# Side-chain swaps in a minibinder against a YukD family protein

The target was a type VII secretion protein of the YukD family.

Target sequence: MNKRTSIGIGLHVSNQIIDLQIPNQVSVARLKELLLESFELLSIRLPASFELIVLNKPIHLADNQLIADYPLGNGDQLVVKEIVKETHG

Starting binder sequence: PLPPGWRPVILIFRKRDPRRPGHFLVVPVEFVLDAEGRRLDRRELAERSVSAAELAAIIDEIDRLAR

Modelled complex:
Amino acid sequence: MNKRTSIGIGLHVSNQIIDLQIPNQVSVARLKELLLESFELLSIRLPASFELIVLNKPIHLADNQLIADYPLGNGDQLVVKEIVKETHG
Amino acid sequence: PLPPGWRPVILIFRKRDPRRPGHFLVVPVEFVLDAEGRRLDRRELAERSVSAAELAAIIDEIDRLAR
């Protein structure tokens, strides 16, 4: 049985869409770390703290779950939503 | 030949090659994770211009190696 280990997605960052093949045998939290490391290497801006939002599907990505456990496939779109801490003062 | 429990993980950046219609500029980024999932190494591989068929073959090979 053929088992896929990656999926092709569009990652929406600010006003651009970055076309990526991402691993699916990693947790959501791990994927975020790999994205940060990869974007740093390529000098592409990515917020240091963000969540991943799945467009057009009723899917909520939880940090401790594997990407492969969600019904995501090639062509799905993810949005990077910056988490901004607001300091009081 | 990685130590037991260590595994490679590959993320590929791709975009259309403006100089070669039907081709993609791809940049693979390879990570090595230990048994606990900690990142042990990170290597950006050189940008390549590949056809859609070549890219599909690269992805298929990654899937085969992950078994």

All structures and outcomes were computed predictions, with nothing measured in the laboratory.

## Trial 1: Arg42→Tyr and Ile59→Leu

Together, the binder swaps Arg42→Tyr and Ile59→Leu were predicted to be harmless, and the starting sequence remained the working design. Tyr42 still touched target Leu41 but gave up the salt bridges to Glu37 and Glu40, while Leu59 stayed against target Gln21. New salt bridges from binder Asp60 and Asp63 to target Arg4 may have compensated.

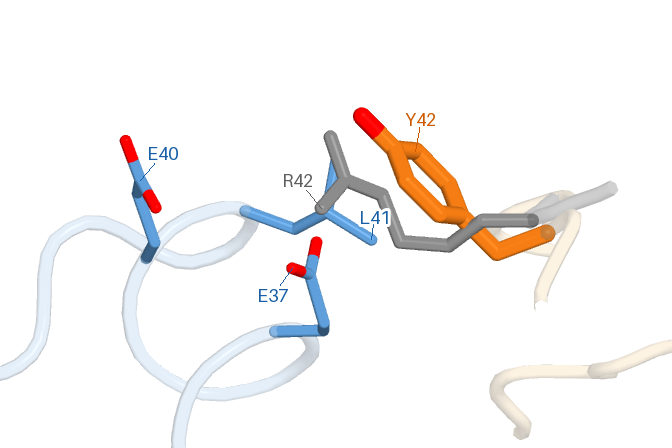
Arg42→Tyr with target Glu37, Glu40 and Leu41 (old side chain gray, new orange, target blue). Here and below, any dashes link polar atoms that lie close in one sampled model; the discussion ignores those that don't recur across predictions.

## Trial 2: Ile12→Leu

Predicted affinity rose with Ile12→Leu, which entered the working design. Both residues, on the binder's first strand, lay against target Gln21 and shared a backbone hydrogen bond with it, so the local contacts did not explain the gain. Nearby, binder Leu11 newly reached target Leu35.

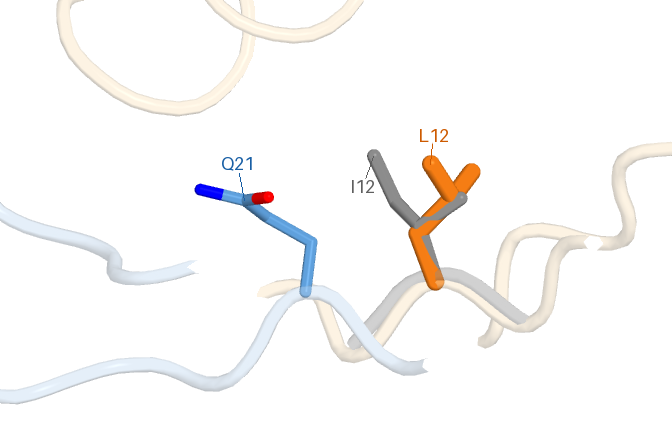
Ile12→Leu beside target Gln21.

## Trial 3: Arg39→Ile

Arg39→Ile gave a better predicted binder and was kept. This loop residue exchanged a salt bridge with target Glu37 for packing against Glu33 and Leu34. A compact hydrophobic side chain apparently suited that part of the target helix better than a long, charged one.

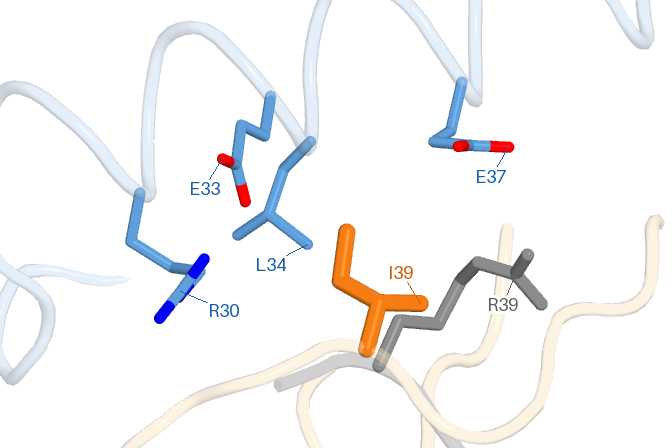
Arg39→Ile with target Arg30, Glu33, Leu34 and Glu37.

## Trial 4: Arg67→Gln

Arg67→Gln left computed binding about level and was not adopted. At the binder's C-terminus, arginine had only grazed target Thr5, whereas glutamine lay against target Lys3 and hydrogen-bonded to its backbone. Contacts between chain ends, which are often mobile, may have been worth little.

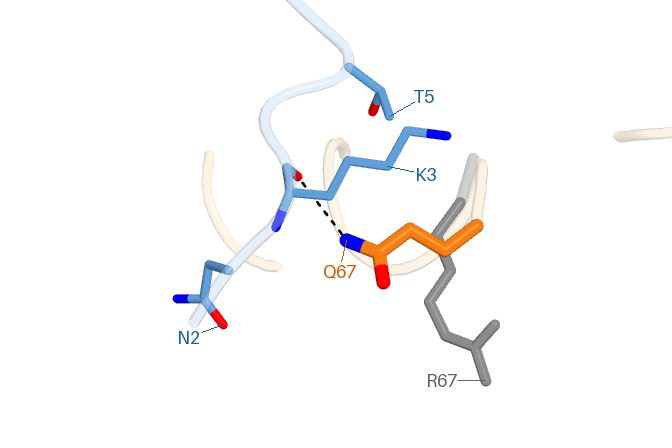
Arg67→Gln with target Asn2, Lys3 and Thr5.

## Trial 5: Leu11→Phe

Predicted binding was weaker with Leu11→Phe, so leucine stayed. From the first strand, leucine had met target Ile22 and Leu34, and the ring added Pro23, Leu31 and Leu35. However, binder Leu12 lost its packing against target Gln21, suggesting that the bulk disturbed the neighboring fit.

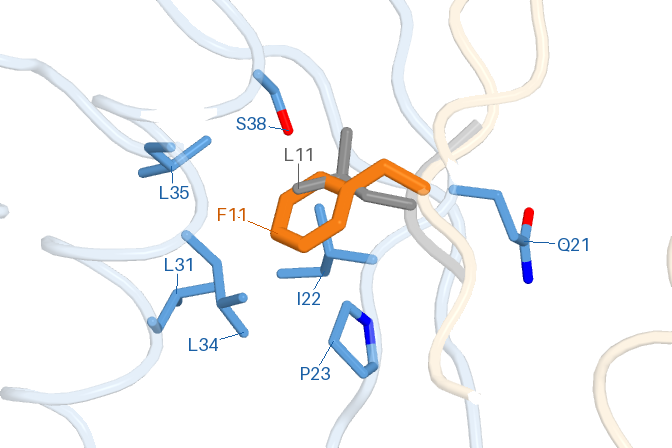
Leu11→Phe among target Ile22, Pro23, Leu31, Leu34 and Leu35.

## Trial 6: Leu11→Ile

Leu11→Ile was predicted to be harmless but was not carried forward. Isoleucine preserved the contacts with target Ile22 and Leu34 and added Pro23. This hydrophobic patch seemed to tolerate different branching in a side chain of the same size.

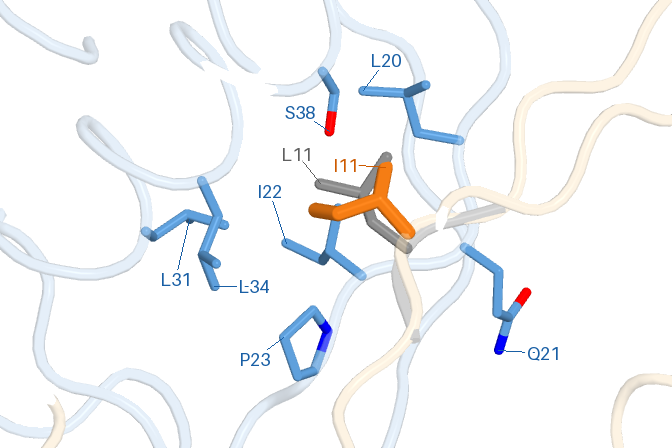
Leu11→Ile among target Ile22, Pro23 and Leu34.

## Trial 7: Leu11→Trp

Leu11→Trp produced a far poorer predicted binder and was rejected. The variant could not be placed reliably on the target, leaving its contacts unknown. Considered alongside phenylalanine, the result suggested that the space by target Ile22 and Leu34 was too tight for aromatic rings.

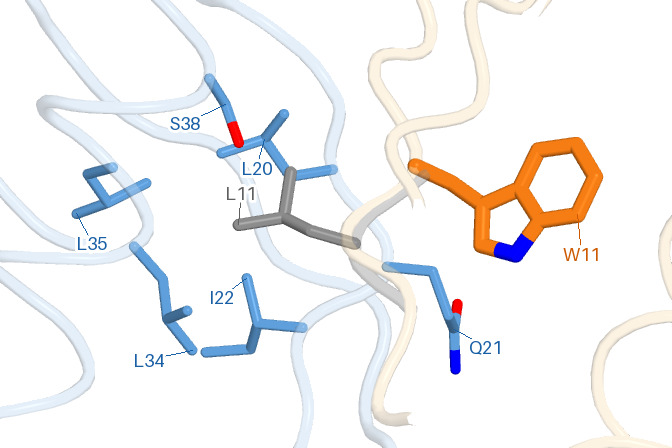
Leu11→Trp overlaid on the working design's pose, near target Ile22, Leu34, Leu35 and Ser38.

## Trial 8: Val29→His

With Val29→His, predicted affinity was essentially unchanged, and valine was retained. On the second strand, histidine kept valine's contact with target Ser38, added a hydrogen bond to it and reached Leu41 and Leu42. Possibly offsetting this, binder Phe13 lost contact with target Ile44, as did binder Glu44 with target Leu42.

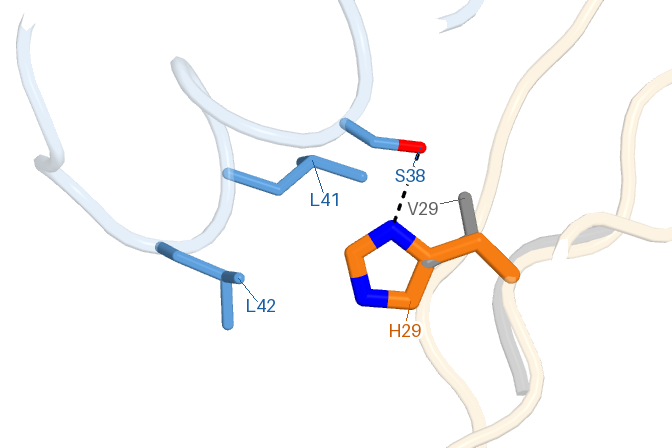
Val29→His with target Ser38, Leu41 and Leu42.

## Trial 9: Leu33→Trp

Computed binding went down sharply with Leu33→Trp, which was discarded. The second-strand leucine had only skimmed target Val26, Arg30 and Leu34. Tryptophan pressed against them, while binder Ile39 lost its contact with target Leu34. The large ring may have displaced more useful packing.

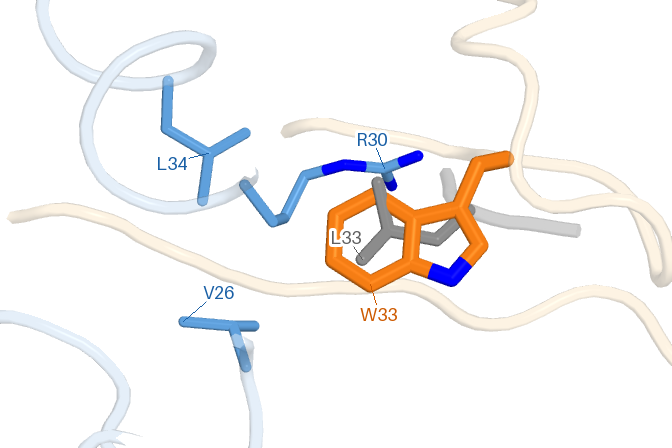
Leu33→Trp with target Val26, Arg30 and Leu34.

## Trial 10: Ile39→Tyr

Ile39→Tyr was predicted to be harmful, and the working design kept isoleucine. Tyrosine abandoned the packing against target Glu33 and Leu34 and made only glancing contact with Arg30 and Glu37. Like arginine, it was probably too long to settle where isoleucine did.

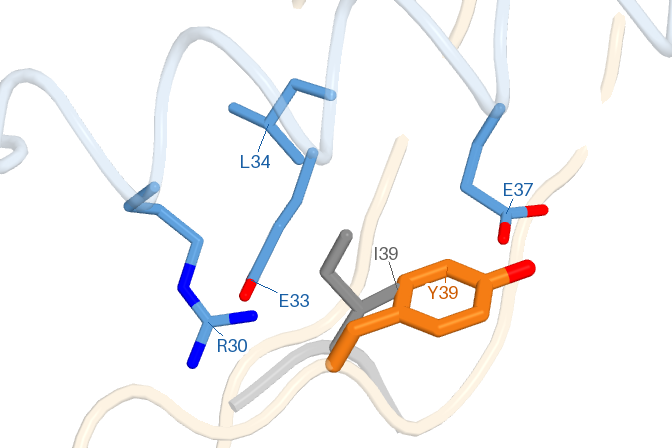
Ile39→Tyr with target Arg30, Glu33, Leu34 and Glu37.

## Trial 11: Val29→Arg

Predicted affinity fell with Val29→Arg, and the swap was dropped. Arginine still touched target Ser38, but binder Leu11, Phe13 and Glu44 lost contact with target Leu34, Ile44 and Leu42, respectively. It apparently loosened the surrounding packing without the compensating contacts that histidine had supplied.

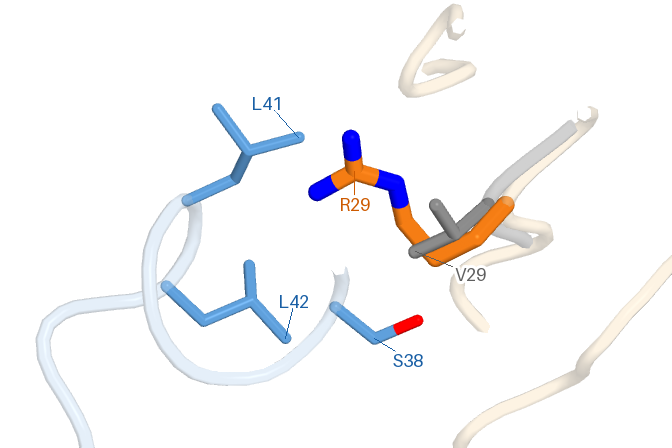
Val29→Arg with target Ser38, Leu41 and Leu42.

## Trial 12: Val9→Trp

Val9→Trp made predicted binding much weaker and was rejected. Valine, on the first strand, had rested on target Pro23, and tryptophan extended this contact to Gln25 and Val26. The contacts did not account for the loss, although the ring may have crowded that target loop.

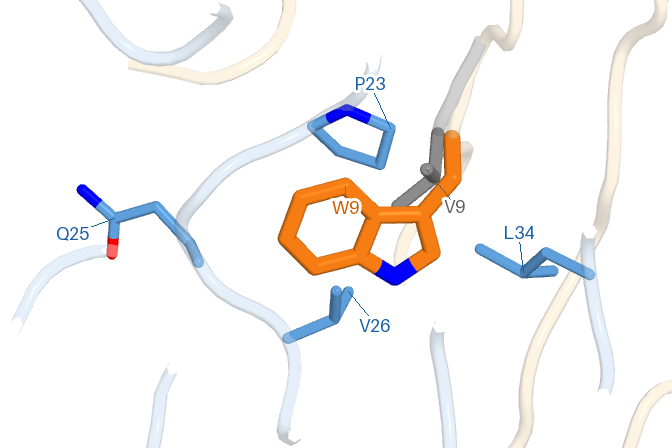
Val9→Trp with target Pro23, Gln25, Val26 and Leu34.

## Trial 13: Asp63→His

Asp63→His yielded a poorer predicted binder, so aspartate remained on the binder helix. Histidine still contacted target Arg4, Thr5 and Ser6 but lost aspartate's hydrogen bonds to the backbone of the latter two. A carboxylate was probably the better partner for backbone NH groups, especially beside the positive Arg4.

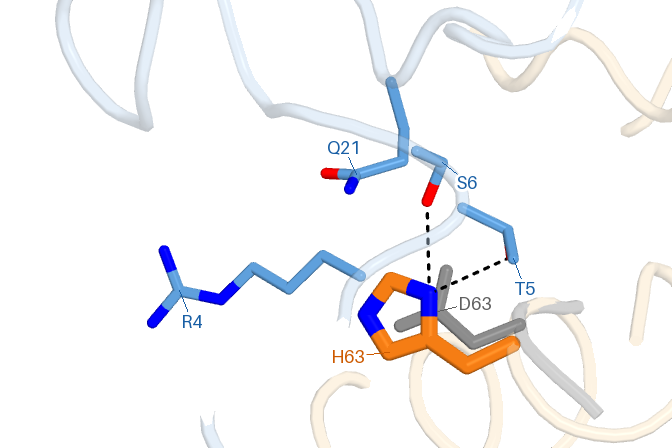
Asp63→His with target Arg4, Thr5, Ser6 and Gln21.

## Trial 14: Leu12→Lys and Phe31→Tyr

Combining Leu12→Lys with Phe31→Tyr was predicted to be very harmful, and neither was kept. Leu12 had paired with target Gln21, and Phe31 had covered target Leu34, Glu37 and Ser38, but no dependable arrangement emerged for the variant. The added charge, the added hydroxyl or both could have been responsible.

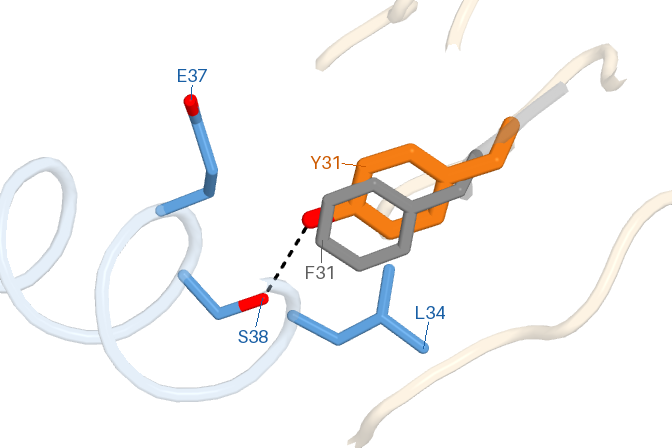
Phe31→Tyr with target Leu34, Glu37 and Ser38.

## Trial 15: Leu11→Met

Computed binding held steady with Leu11→Met, leaving the working design unaltered. Methionine matched leucine's contacts with target Ile22 and Leu34 and also reached Leu35. Its flexible chain presumably adapted to a space that rigid rings had fitted poorly.

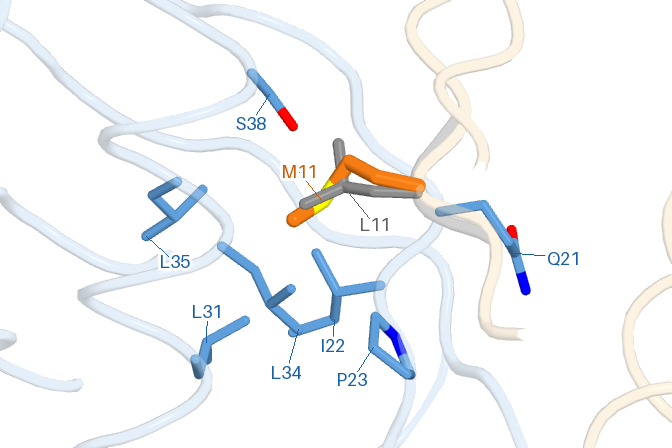
Leu11→Met among target Ile22, Leu34 and Leu35.

## Trial 16: Ile10→Thr and Leu11→Val

Predicted binding was stronger with Ile10→Thr and Leu11→Val, and both joined the working design. Thr10, like isoleucine, only brushed the target around Gln21 and Pro23. Val11 touched target Ile22 and Leu34 more lightly than leucine had, while binder Val9 gained packing against target Leu34. Smaller side chains may have let the strand settle better, but neither swap could be credited alone.

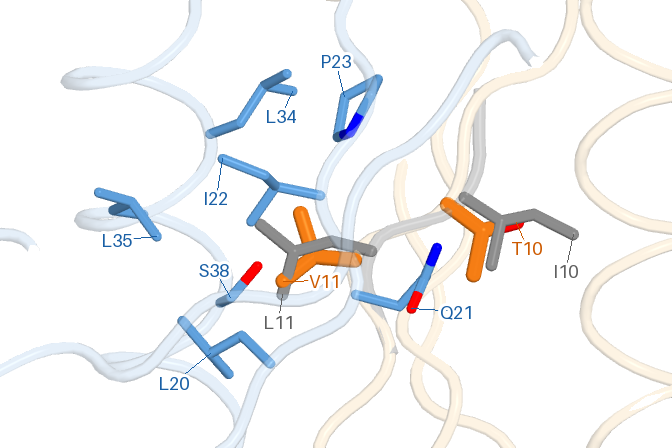
Ile10→Thr and Leu11→Val near target Gln21, Ile22, Pro23 and Leu34.

## Trial 17: Arg67→Gln

Applied to the updated working design, Arg67→Gln was again predicted to be harmless and was not adopted. Here arginine already hydrogen-bonded to the backbone of target Lys3. Glutamine preserved that bond and lost the packing against target Asn2, at no evident cost.

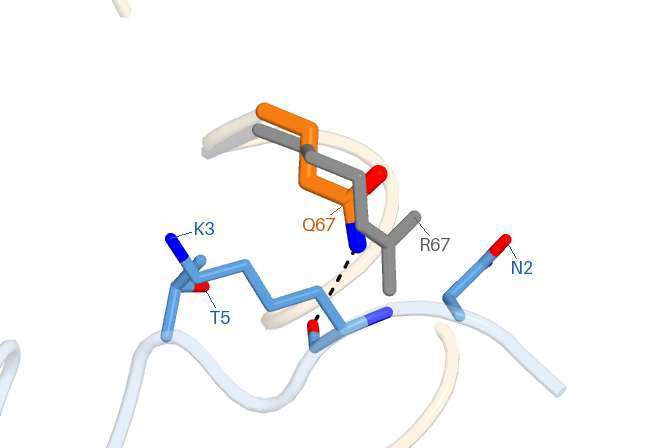
Arg67→Gln near target Asn2, Lys3 and Thr5.

## Trial 18: Thr10→Leu

Computed binding went down with Thr10→Leu, so threonine stayed. Both residues made only marginal contact with target Gln21, Ile22 and Pro23, which left the difference unexplained. Threonine's β-branched shape, generally favorable in strands, may have mattered.

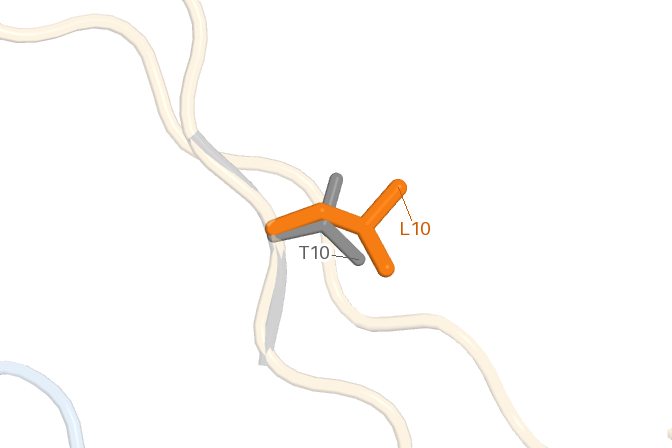
Thr10→Leu, with no target residue close enough to be drawn.

## Final design

The best design carried Ile10→Thr, Leu11→Val, Ile12→Leu and Arg39→Ile. It was a far better predicted binder than the starting sequence, and its interface was modelled with confidence.

Final binder sequence: PLPPGWRPVTVLFRKRDPRRPGHFLVVPVEFVLDAEGRILDRRELAERSVSAAELAAIIDEIDRLAR

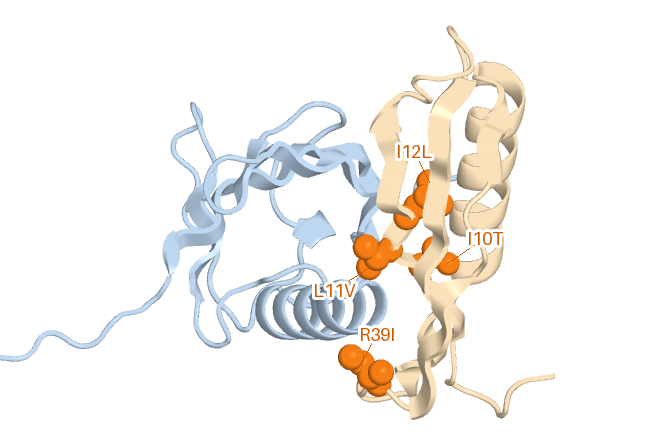
The final complex, with the target pale blue, the binder pale orange and side chains that differ from the start as orange spheres.

## What the predictions favored

The predictions favored a binder strand that paired, through the backbones of Leu12 and Arg14, with target Gln21 and Asp19. Between those binder residues, Phe13 occupied a largely hydrophobic patch of target Ile18, Leu20, Ser38, Phe39, Leu42 and Ile44, and Arg14 also formed a salt bridge with target Asp19. Phe13 and Arg14 were never varied, so their importance was inferred from contacts alone.

Around this core, the favored binder side chains were modest in size: valine at 9, threonine at 10 together with valine at 11, leucine at 12, and isoleucine at 39, which joined Phe31 against target Leu34. Position 63 did better with aspartate, which engaged target Arg4, Thr5 and Ser6. Position 29 accepted valine or histidine, and position 67 arginine or glutamine.

The predictions argued against aromatic rings at binder positions 9, 11, 33 and 39, leucine at 10, arginine at 29, histidine at 63, and Lys12 combined with Tyr31. Bulky residues often touched more of the target while lowering predicted affinity, so fit appeared to matter more than reach.